A surface rich in charged and polar groups poses a hard problem: a binder must replace the water around them with suitable partners while finding enough nonpolar area to bury. This site, on a thioredoxin-like fold domain-containing protein from Gammaproteobacteria, mixed glutamates, arginines and histidines with a few hydrophobic footholds across helices and loops.

Target sequence: MNVKIMATRECIHRPNLERELNELGVPYELLFVEENPEAVARYVVRHSPTLIVDDRVVFHGQPSEHELRAFFENADAKG

Starting antibody Fv: VH: EVTLKESGPALVKPTQTLTLTCTFSGFSLSGGIIIFGWIRQPPGKALEWLANILNTDEKFYNPSLKNRLTISKDTSKNQVVLTMTNMDPVDTATYYCARSKNGDNIVWGQGTMVTVSS VL: DIQMTQSPSSLSASVGDRVTITCLASEDIDDYLAWYQQKPGKAPKLLIYAADTLQSGVPSRFSGSGSGTDYTLTISSLQPEDFATYYCQQLEMYPITFGGGTKVEIK

In silico complex, binder last:
Amino acid sequence: MNVKIMATRECIHRPNLERELNELGVPYELLFVEENPEAVARYVVRHSPTLIVDDRVVFHGQPSEHELRAFFENADAKG
Amino acid sequence: EVTLKESGPALVKPTQTLTLTCTFSGFSLSGGIIIFGWIRQPPGKALEWLANILNTDEKFYNPSLKNRLTISKDTSKNQVVLTMTNMDPVDTATYYCARSKNGDNIVWGQGTMVTVSS
Amino acid sequence: DIQMTQSPSSLSASVGDRVTITCLASEDIDDYLAWYQQKPGKAPKLLIYAADTLQSGVPSRFSGSGSGTDYTLTISSLQPEDFATYYCQQLEMYPITFGGGTKVEIK
Repeated sequence: MNVKIMATRECIHRPNLERELNELGVPYELLFVEENPEAVARYVVRHSPTLIVDDRVVFHGQPSEHELRAFFENADAKG
Repeated sequence: EVTLKESGPALVKPTQTLTLTCTFSGFSLSGGIIIFGWIRQPPGKALEWLANILNTDEKFYNPSLKNRLTISKDTSKNQVVLTMTNMDPVDTATYYCARSKNGDNIVWGQGTMVTVSS
Repeated sequence: DIQMTQSPSSLSASVGDRVTITCLASEDIDDYLAWYQQKPGKAPKLLIYAADTLQSGVPSRFSGSGSGTDYTLTISSLQPEDFATYYCQQLEMYPITFGGGTKVEIK
């Protein structure tokens, strides 16, 4: 499972998303929009933060902690 | 009970450096993102955000003032410190510290009035 | 930067009136908006966070609504203690910005 966070450097919510993924034990790569224009175009990033799993956008913006937990619990069940 | 209290000088001369301390208590620094901030309000005017520091030590500054501001924390003393250089009479304001937990639950201190005058 | 345009800048109303105050954001802030009440000589007091969530201990006559760029604070039945200045604050992105304030005066 390949997890990416795309965010602007000025995003208030990105640190919370990082902490929530760490608490779930989900490794991720952080890509800043300002330094990754090719990824912005590829994933059509329109919100900060944007969570990408296996090359698909799964959340446009900061999900609730409950939504985030439910997503990764279902992904484990499928895996 | 969450408390925040600002302390520092009430009077500062032009060109001097202002140092303000926010002392906090009544909450845990674990289990989320804690955001400490400073906001000021000149008499009769709107609120202006100055700086934030996260419990992770990440820092953000108002761009119009960023060359003048330094924010830091000392968690062993339960303190957040703002330093503002080259004070001017237009910087006369009430200075507030504030804390947000996980982007919500914002609590403000009582504020401290700082007058900048010769 | 996200600019917050708050209106009206002041209003007068009678006890029992319904009062509405609006904030317009220059871009989508995704419900990351707080409302504050400030009385003279006091710190701002949080009323509403996340656009529509009432802070604990705040009377139920206060409510928040809106989405995207358009947000409203409503006081359903104005009380004498509601004389104050009200501010909105966006928390979507840095720099954090506030509305210019709305002074509510009781007739």

All structures and binding outcomes here were computed, and none was tested by experiment. Numbering is sequential along each chain. Binder residues are marked heavy-chain or light-chain, and unmarked residues belong to the target.

At the start, light-chain loops contacted Glu10, Ile12 and His13, while heavy-chain loops met Arg14, Pro15, Asn16 and Arg19. Each round modified the running best, and its changes were discarded unless noted.

## Round 1

Heavy-chain S30F/light-chain Y94F was predicted to impair binding. Light-chain Phe94 preserved the tyrosine's packing against Glu10 and Ile12, but heavy-chain Phe30 found no stable partner where serine had grazed Arg19. Hydrogen bonds to Arg19 and His13 disappeared elsewhere, which may explain the setback.

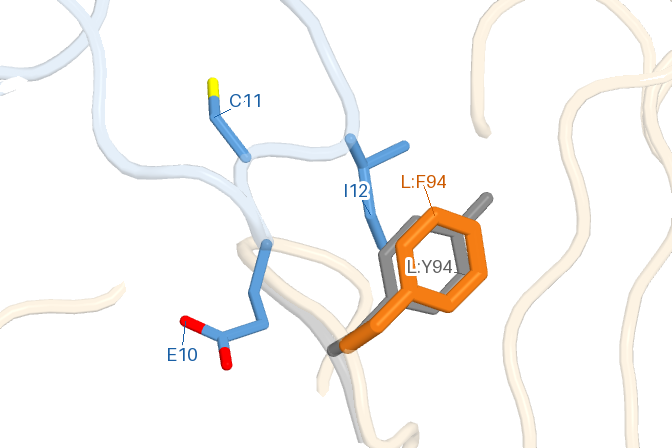
Light-chain Y94F beside Glu10, Cys11 and Ile12, with the old side chain gray, the new one orange and target residues blue. In every panel, a dashed line is a polar contact in that particular model; the text follows the consensus of the predictions, so the two can differ.

## Round 2

Light-chain D30Y/L91Y gave a far better predicted binder, which became the running best. Light-chain Tyr30 reached His47, whereas the aspartate had made no lasting contact. Light-chain Tyr91 retained the backbone hydrogen bond to His13 and added packing against it. Aromatic rings offer histidines broad, flat surfaces, plausibly outweighing the hydrogen bonds lost elsewhere.

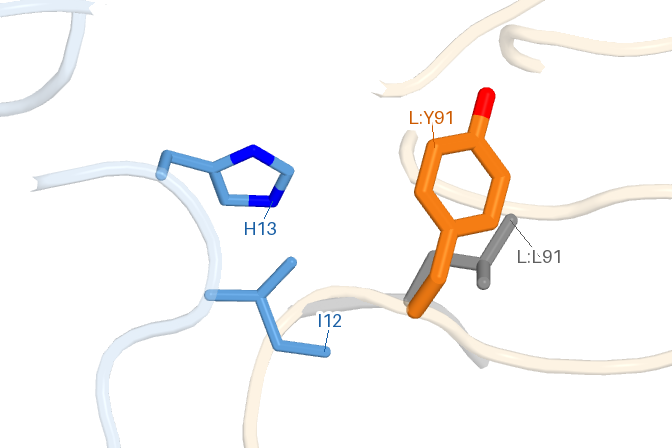
Light-chain L91Y beside Ile12 and His13.

## Round 3

With heavy-chain N55D/F60Y, the modelled interface deteriorated. Heavy-chain Tyr60 hydrogen-bonded to Arg14, which phenylalanine had only brushed, and heavy-chain position 55 remained unengaged. Light-chain Glu92 lost its bond to His47 but gained a backbone bond to Ile12. These contacts did not clearly explain the decline.

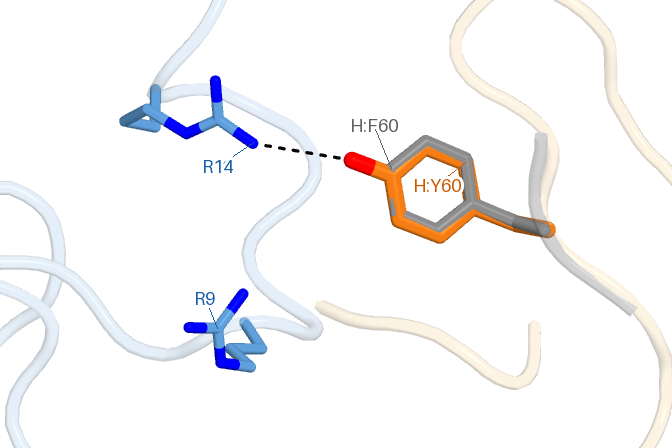
Heavy-chain F60Y near Arg9 and Arg14.

## Round 4

Light-chain Y32W/E92D left predicted binding essentially unchanged and was not kept. Light-chain Trp32 extended the tyrosine's His13 packing to Gln62. Light-chain Asp92 bonded to His47, as glutamate had, and also to the Ile12 backbone. Extra contacts alone evidently did not guarantee progress.

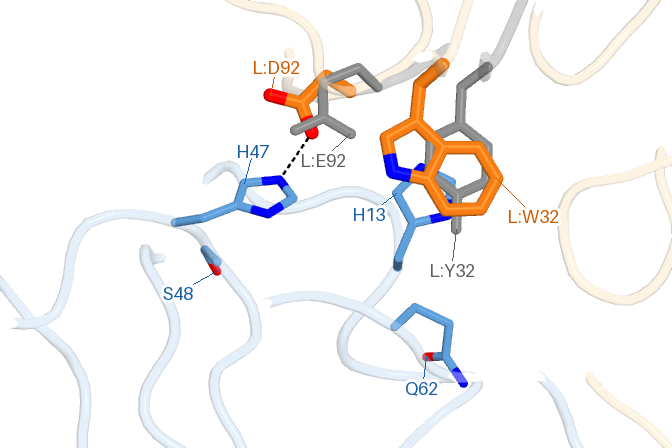
Light-chain Y32W/E92D with His13, His47, Ser48 and Gln62.

## Round 5

Heavy-chain N102R/light-chain Y32W was predicted to improve binding, and both changes were carried forward. Heavy-chain Asn102 had hydrogen-bonded to Arg19. The longer, positive arginine instead formed a salt bridge with Glu20, bonded to the Pro63 backbone and lay against Ser64 and Glu65. Light-chain Trp32 stayed on His13 and added a hydrogen bond to the Ser48 backbone.

The binder shifted, giving up heavy-chain contacts with Arg14 and Pro15 while light-chain Tyr30 gained Thr8, Arg46 and Ser48. Arginine's fit to an acidic patch probably helped, although neither change was isolated.

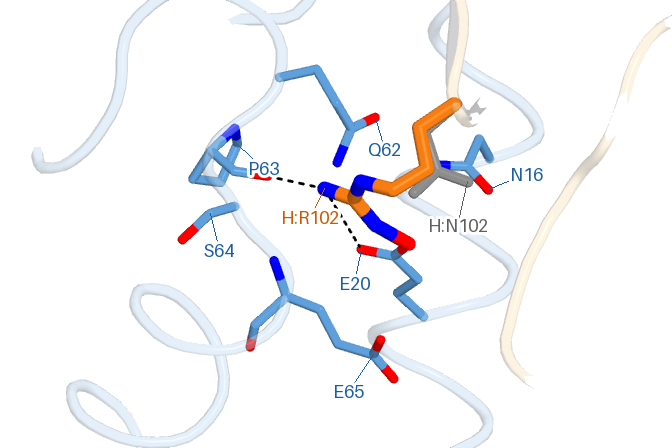
Heavy-chain N102R near Glu20, Pro63, Ser64 and Glu65, with the old binder overlaid on the new pose.

## Round 6

Heavy-chain I33D/light-chain E92F produced a far poorer predicted binder that could not be placed reliably on the target. Heavy-chain Ile33 had packed against Asn16 and Arg19, while light-chain Glu92 had hydrogen-bonded to Thr8 and rested on Cys11. Putting charge at a packing position, putting a nonpolar ring at a polar one, or both could have been responsible.

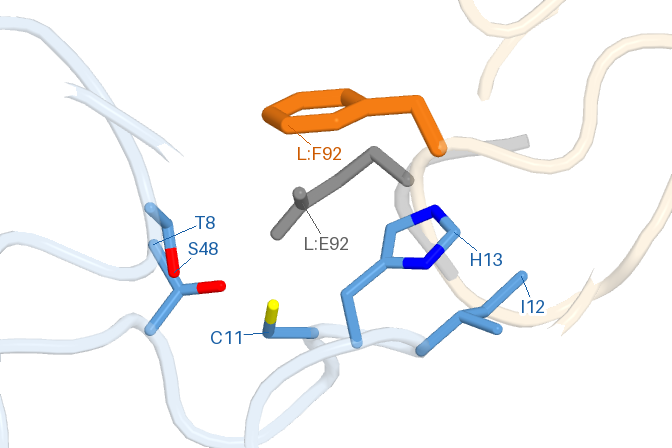
Light-chain E92F with Thr8, Cys11, Ile12, His13 and Ser48.

## Round 7

The light-chain Y30I/E92Q variant was expected to be a weaker binder. Of the tyrosine's partners, light-chain Ile30 retained only His47. Light-chain Gln92 lost Thr8 and Cys11 but bonded to the Ser48 backbone. The binder moved and recovered Arg14 and Pro15, apparently too little to offset the losses.

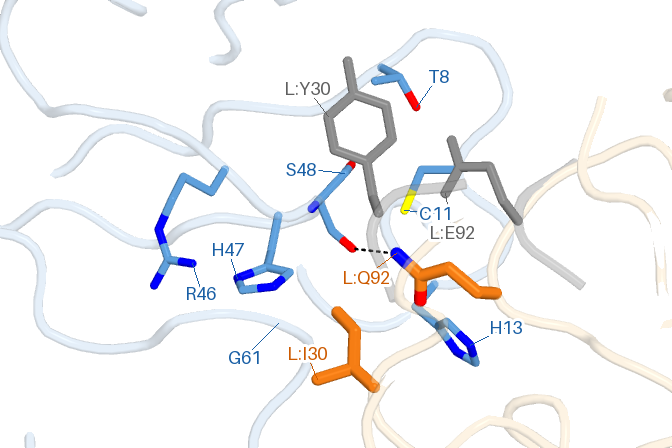
Light-chain Y30I/E92Q near Thr8, Cys11, Arg46, His47 and Ser48.

## Round 8

Heavy-chain G31F/light-chain Y30I made the modelled interface deteriorate sharply. Where glycine had skimmed Glu65, heavy-chain Phe31 packed against Glu20, Glu23, Leu24, Glu65 and Arg69. Light-chain Ile30 again held only His47. Covering charged groups with a nonpolar ring can strip away water without replacing its hydrogen bonds, which may have compounded the loss of the tyrosine.

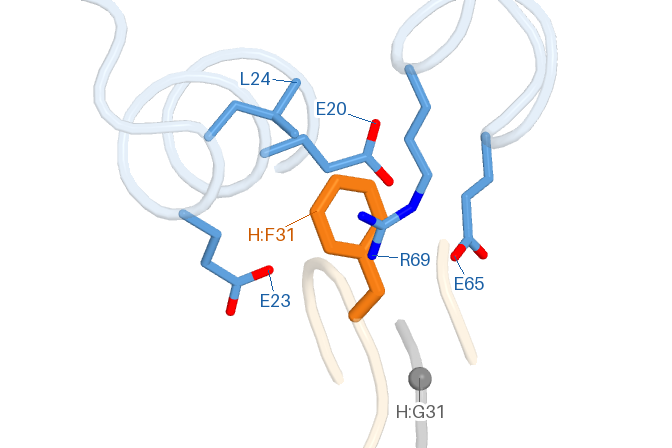
Heavy-chain G31F among Glu20, Glu23, Leu24, Glu65 and Arg69.

## Round 9

Light-chain Y94I/I96L was predicted to impair binding severely. Both original side chains had packed against Ile12, and both replacements scarcely reached it. Since the new residues were still hydrophobic, shape and reach seemed to matter beyond greasiness alone.

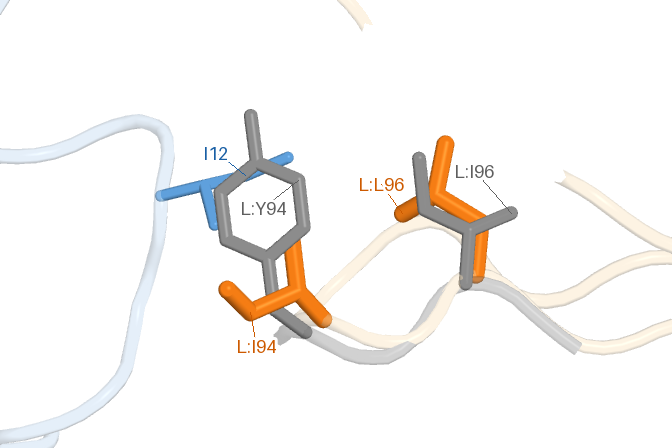
Light-chain Y94I/I96L around Ile12.

## Round 10

Light-chain Y91Q/E92W yielded a much poorer predicted binder, with no dependable placement. The changes removed the ring lying against His13 and put a bulky indole where glutamate had bonded to Thr8. Either could have disrupted this part of the interface.

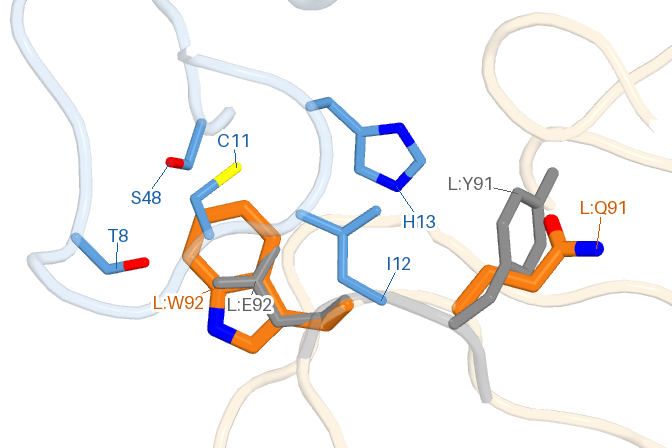
Light-chain Y91Q/E92W superimposed on the earlier design's pose, near Thr8, Cys11, Ile12 and His13.

## Round 11

With heavy-chain I33S/light-chain I96M, the design was expected to be a much weaker binder. The small heavy-chain Ser33 kept Asn16 but lost Arg19, while light-chain Met96 still packed against Ile12. Elsewhere, light-chain Asp31 let go of His47. These losses may have contributed, though they did not readily explain so large a drop.

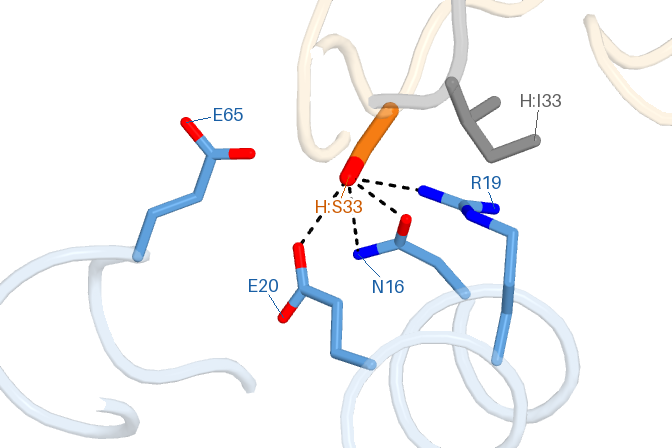
Heavy-chain I33S near Asn16, Arg19, Glu20 and Glu65.

## Round 12

Heavy-chain I33V/R102Q was predicted to impair binding. Heavy-chain Val33 traded Asn16 for Pro15, and neutral heavy-chain Gln102 merely packed against Asn16, forfeiting the Glu20 salt bridge and Pro63 bond. The binder shifted, and light-chain Tyr30 lost Thr8, Arg46 and Ser48. This near reversal of round 5 suggested that arginine helped set the binder's orientation.

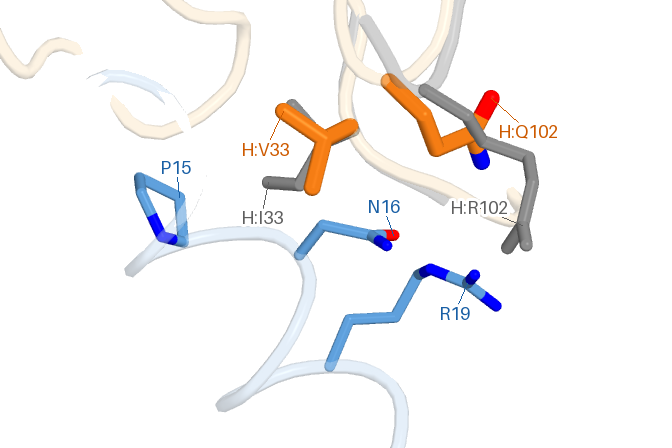
Heavy-chain I33V/R102Q near Pro15, Asn16 and Arg19, with the old binder overlaid on the new pose.

## Round 13

Light-chain Y30F/D31N gave a poorer predicted binder. Light-chain Phe30 kept all the tyrosine's packing partners, while light-chain Asn31 touched His47 without the aspartate's hydrogen bond. A carboxylate is a stronger acceptor than an amide, a plausible explanation, although the missing tyrosine hydroxyl could also have mattered.

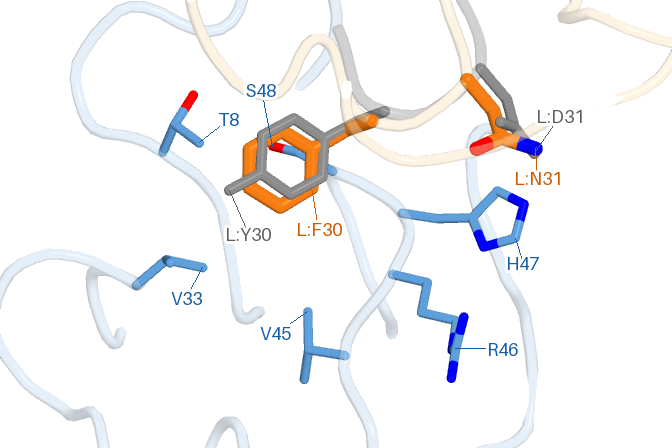
Light-chain Y30F/D31N beside Thr8, Arg46, His47 and Ser48.

## Round 14

With heavy-chain F60Y/light-chain T53N, the modelled interface improved, giving a new running best. Neither position made a persistent target contact before or after, and heavy-chain Ile33 exchanged Arg19 packing for Pro15. The contacts did not explain the gain. The same heavy-chain change had accompanied a decline in round 3, with a different partner change and pose.

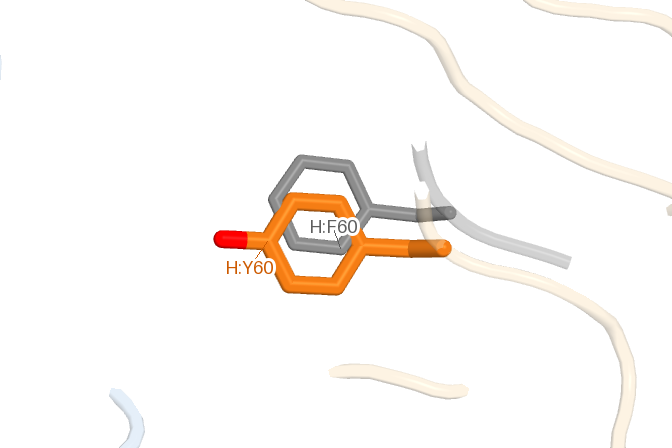
Heavy-chain F60Y, with no target residue near enough to draw.

## Round 15

Light-chain Y91H/E92D was predicted to impair binding greatly. Light-chain His91 replaced packing against His13 with a hydrogen bond, and the shorter light-chain Asp92 lost Thr8 and Cys11. Both positions kept their backbone bonds, suggesting that the lost side-chain contacts mattered.

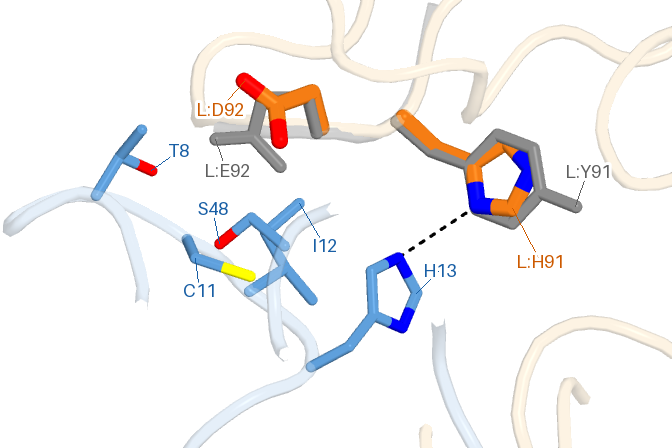
Light-chain Y91H/E92D with Thr8, Cys11, Ile12 and His13.

## Round 16

Heavy-chain G31K/light-chain E92D was expected to make a weaker binder. Heavy-chain Lys31, like glycine, only grazed the target and formed no salt bridge. Light-chain Asp92 again lost Thr8 and Cys11, this time bonding to His47, and light-chain Tyr30 slipped off Thr8 and Arg46. Aspartate had been tolerated in round 4, so glutamate's extra length may have mattered only after the shift in round 5.

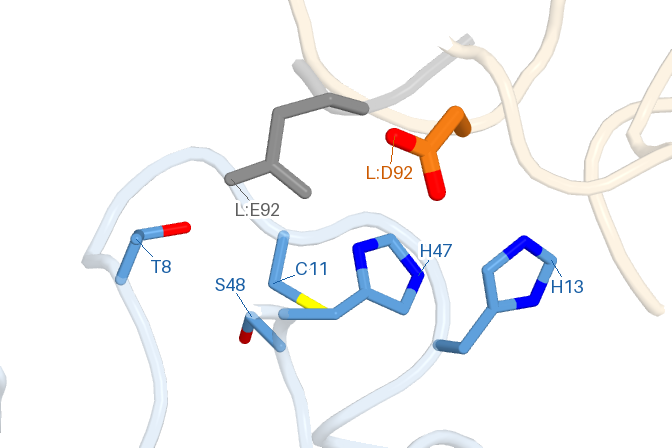
Light-chain E92D near Thr8, Cys11, His47 and Ser48.

## Round 17

Light-chain Y30W/W32L gave a far poorer predicted binder, whose position on the target was uncertain. One change enlarged the ring that had fitted against Thr8, Arg46, His47 and Ser48. The other removed the indole that had covered His13 and bonded to Ser48. Crowding and lost contact were both possible causes.

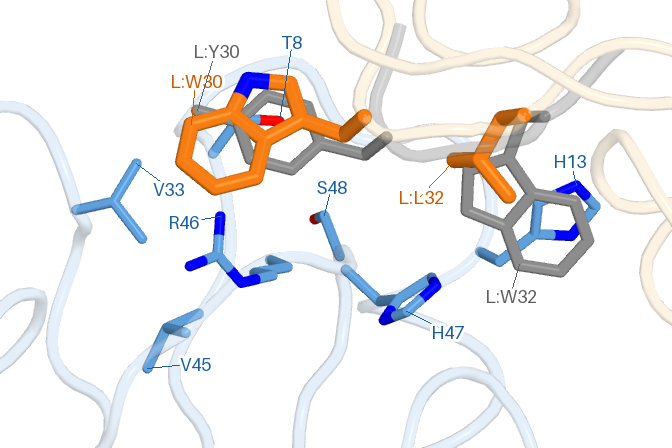
Light-chain Y30W/W32L with Thr8, His13, Arg46, His47 and Ser48.

## What the predictions favored

The best design overall came from round 14 and was a far better predicted binder than the start. It carried heavy-chain F60Y/N102R and light-chain D30Y/Y32W/T53N/L91Y.

Final sequence: VH: EVTLKESGPALVKPTQTLTLTCTFSGFSLSGGIIIFGWIRQPPGKALEWLANILNTDEKYYNPSLKNRLTISKDTSKNQVVLTMTNMDPVDTATYYCARSKRGDNIVWGQGTMVTVSS VL: DIQMTQSPSSLSASVGDRVTITCLASEDIYDWLAWYQQKPGKAPKLLIYAADNLQSGVPSRFSGSGSGTDYTLTISSLQPEDFATYYCQQYEMYPITFGGGTKVEIK

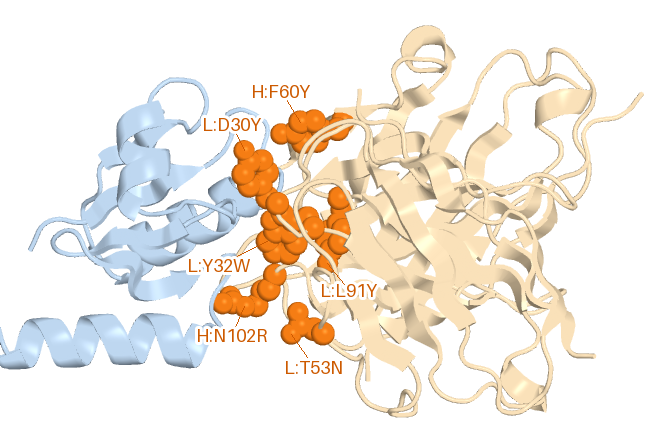
The final complex, with the target pale blue, the binder pale orange and side chains that differ from the start as orange spheres.

Because changes came in pairs, preferences at single positions remained inferences. The predictions favored aromatic rings against the target's histidines: light-chain Tyr30 along His47 and its neighbors, and light-chain Trp32 and Tyr91 on His13. They also favored closely fitted packing, with light-chain Tyr94 and Ile96 on Ile12 and heavy-chain Ile33 against Pro15 and Asn16.

Charged side chains fared best when they reached specific partners: heavy-chain Arg102 to Glu20 and the Pro63 backbone, light-chain Glu92 to Thr8, and light-chain Asp31 to His47. Heavy-chain Tyr60 and light-chain Asn53 had no evident direct role.

The predictions disfavored shortening or neutralizing those charged side chains, shrinking or reshaping the packing residues, and placing large nonpolar rings at light-chain position 92 or heavy-chain position 31. Above all, they favored matching each side chain's length, shape and polarity to its patch of the target over simply adding contacts.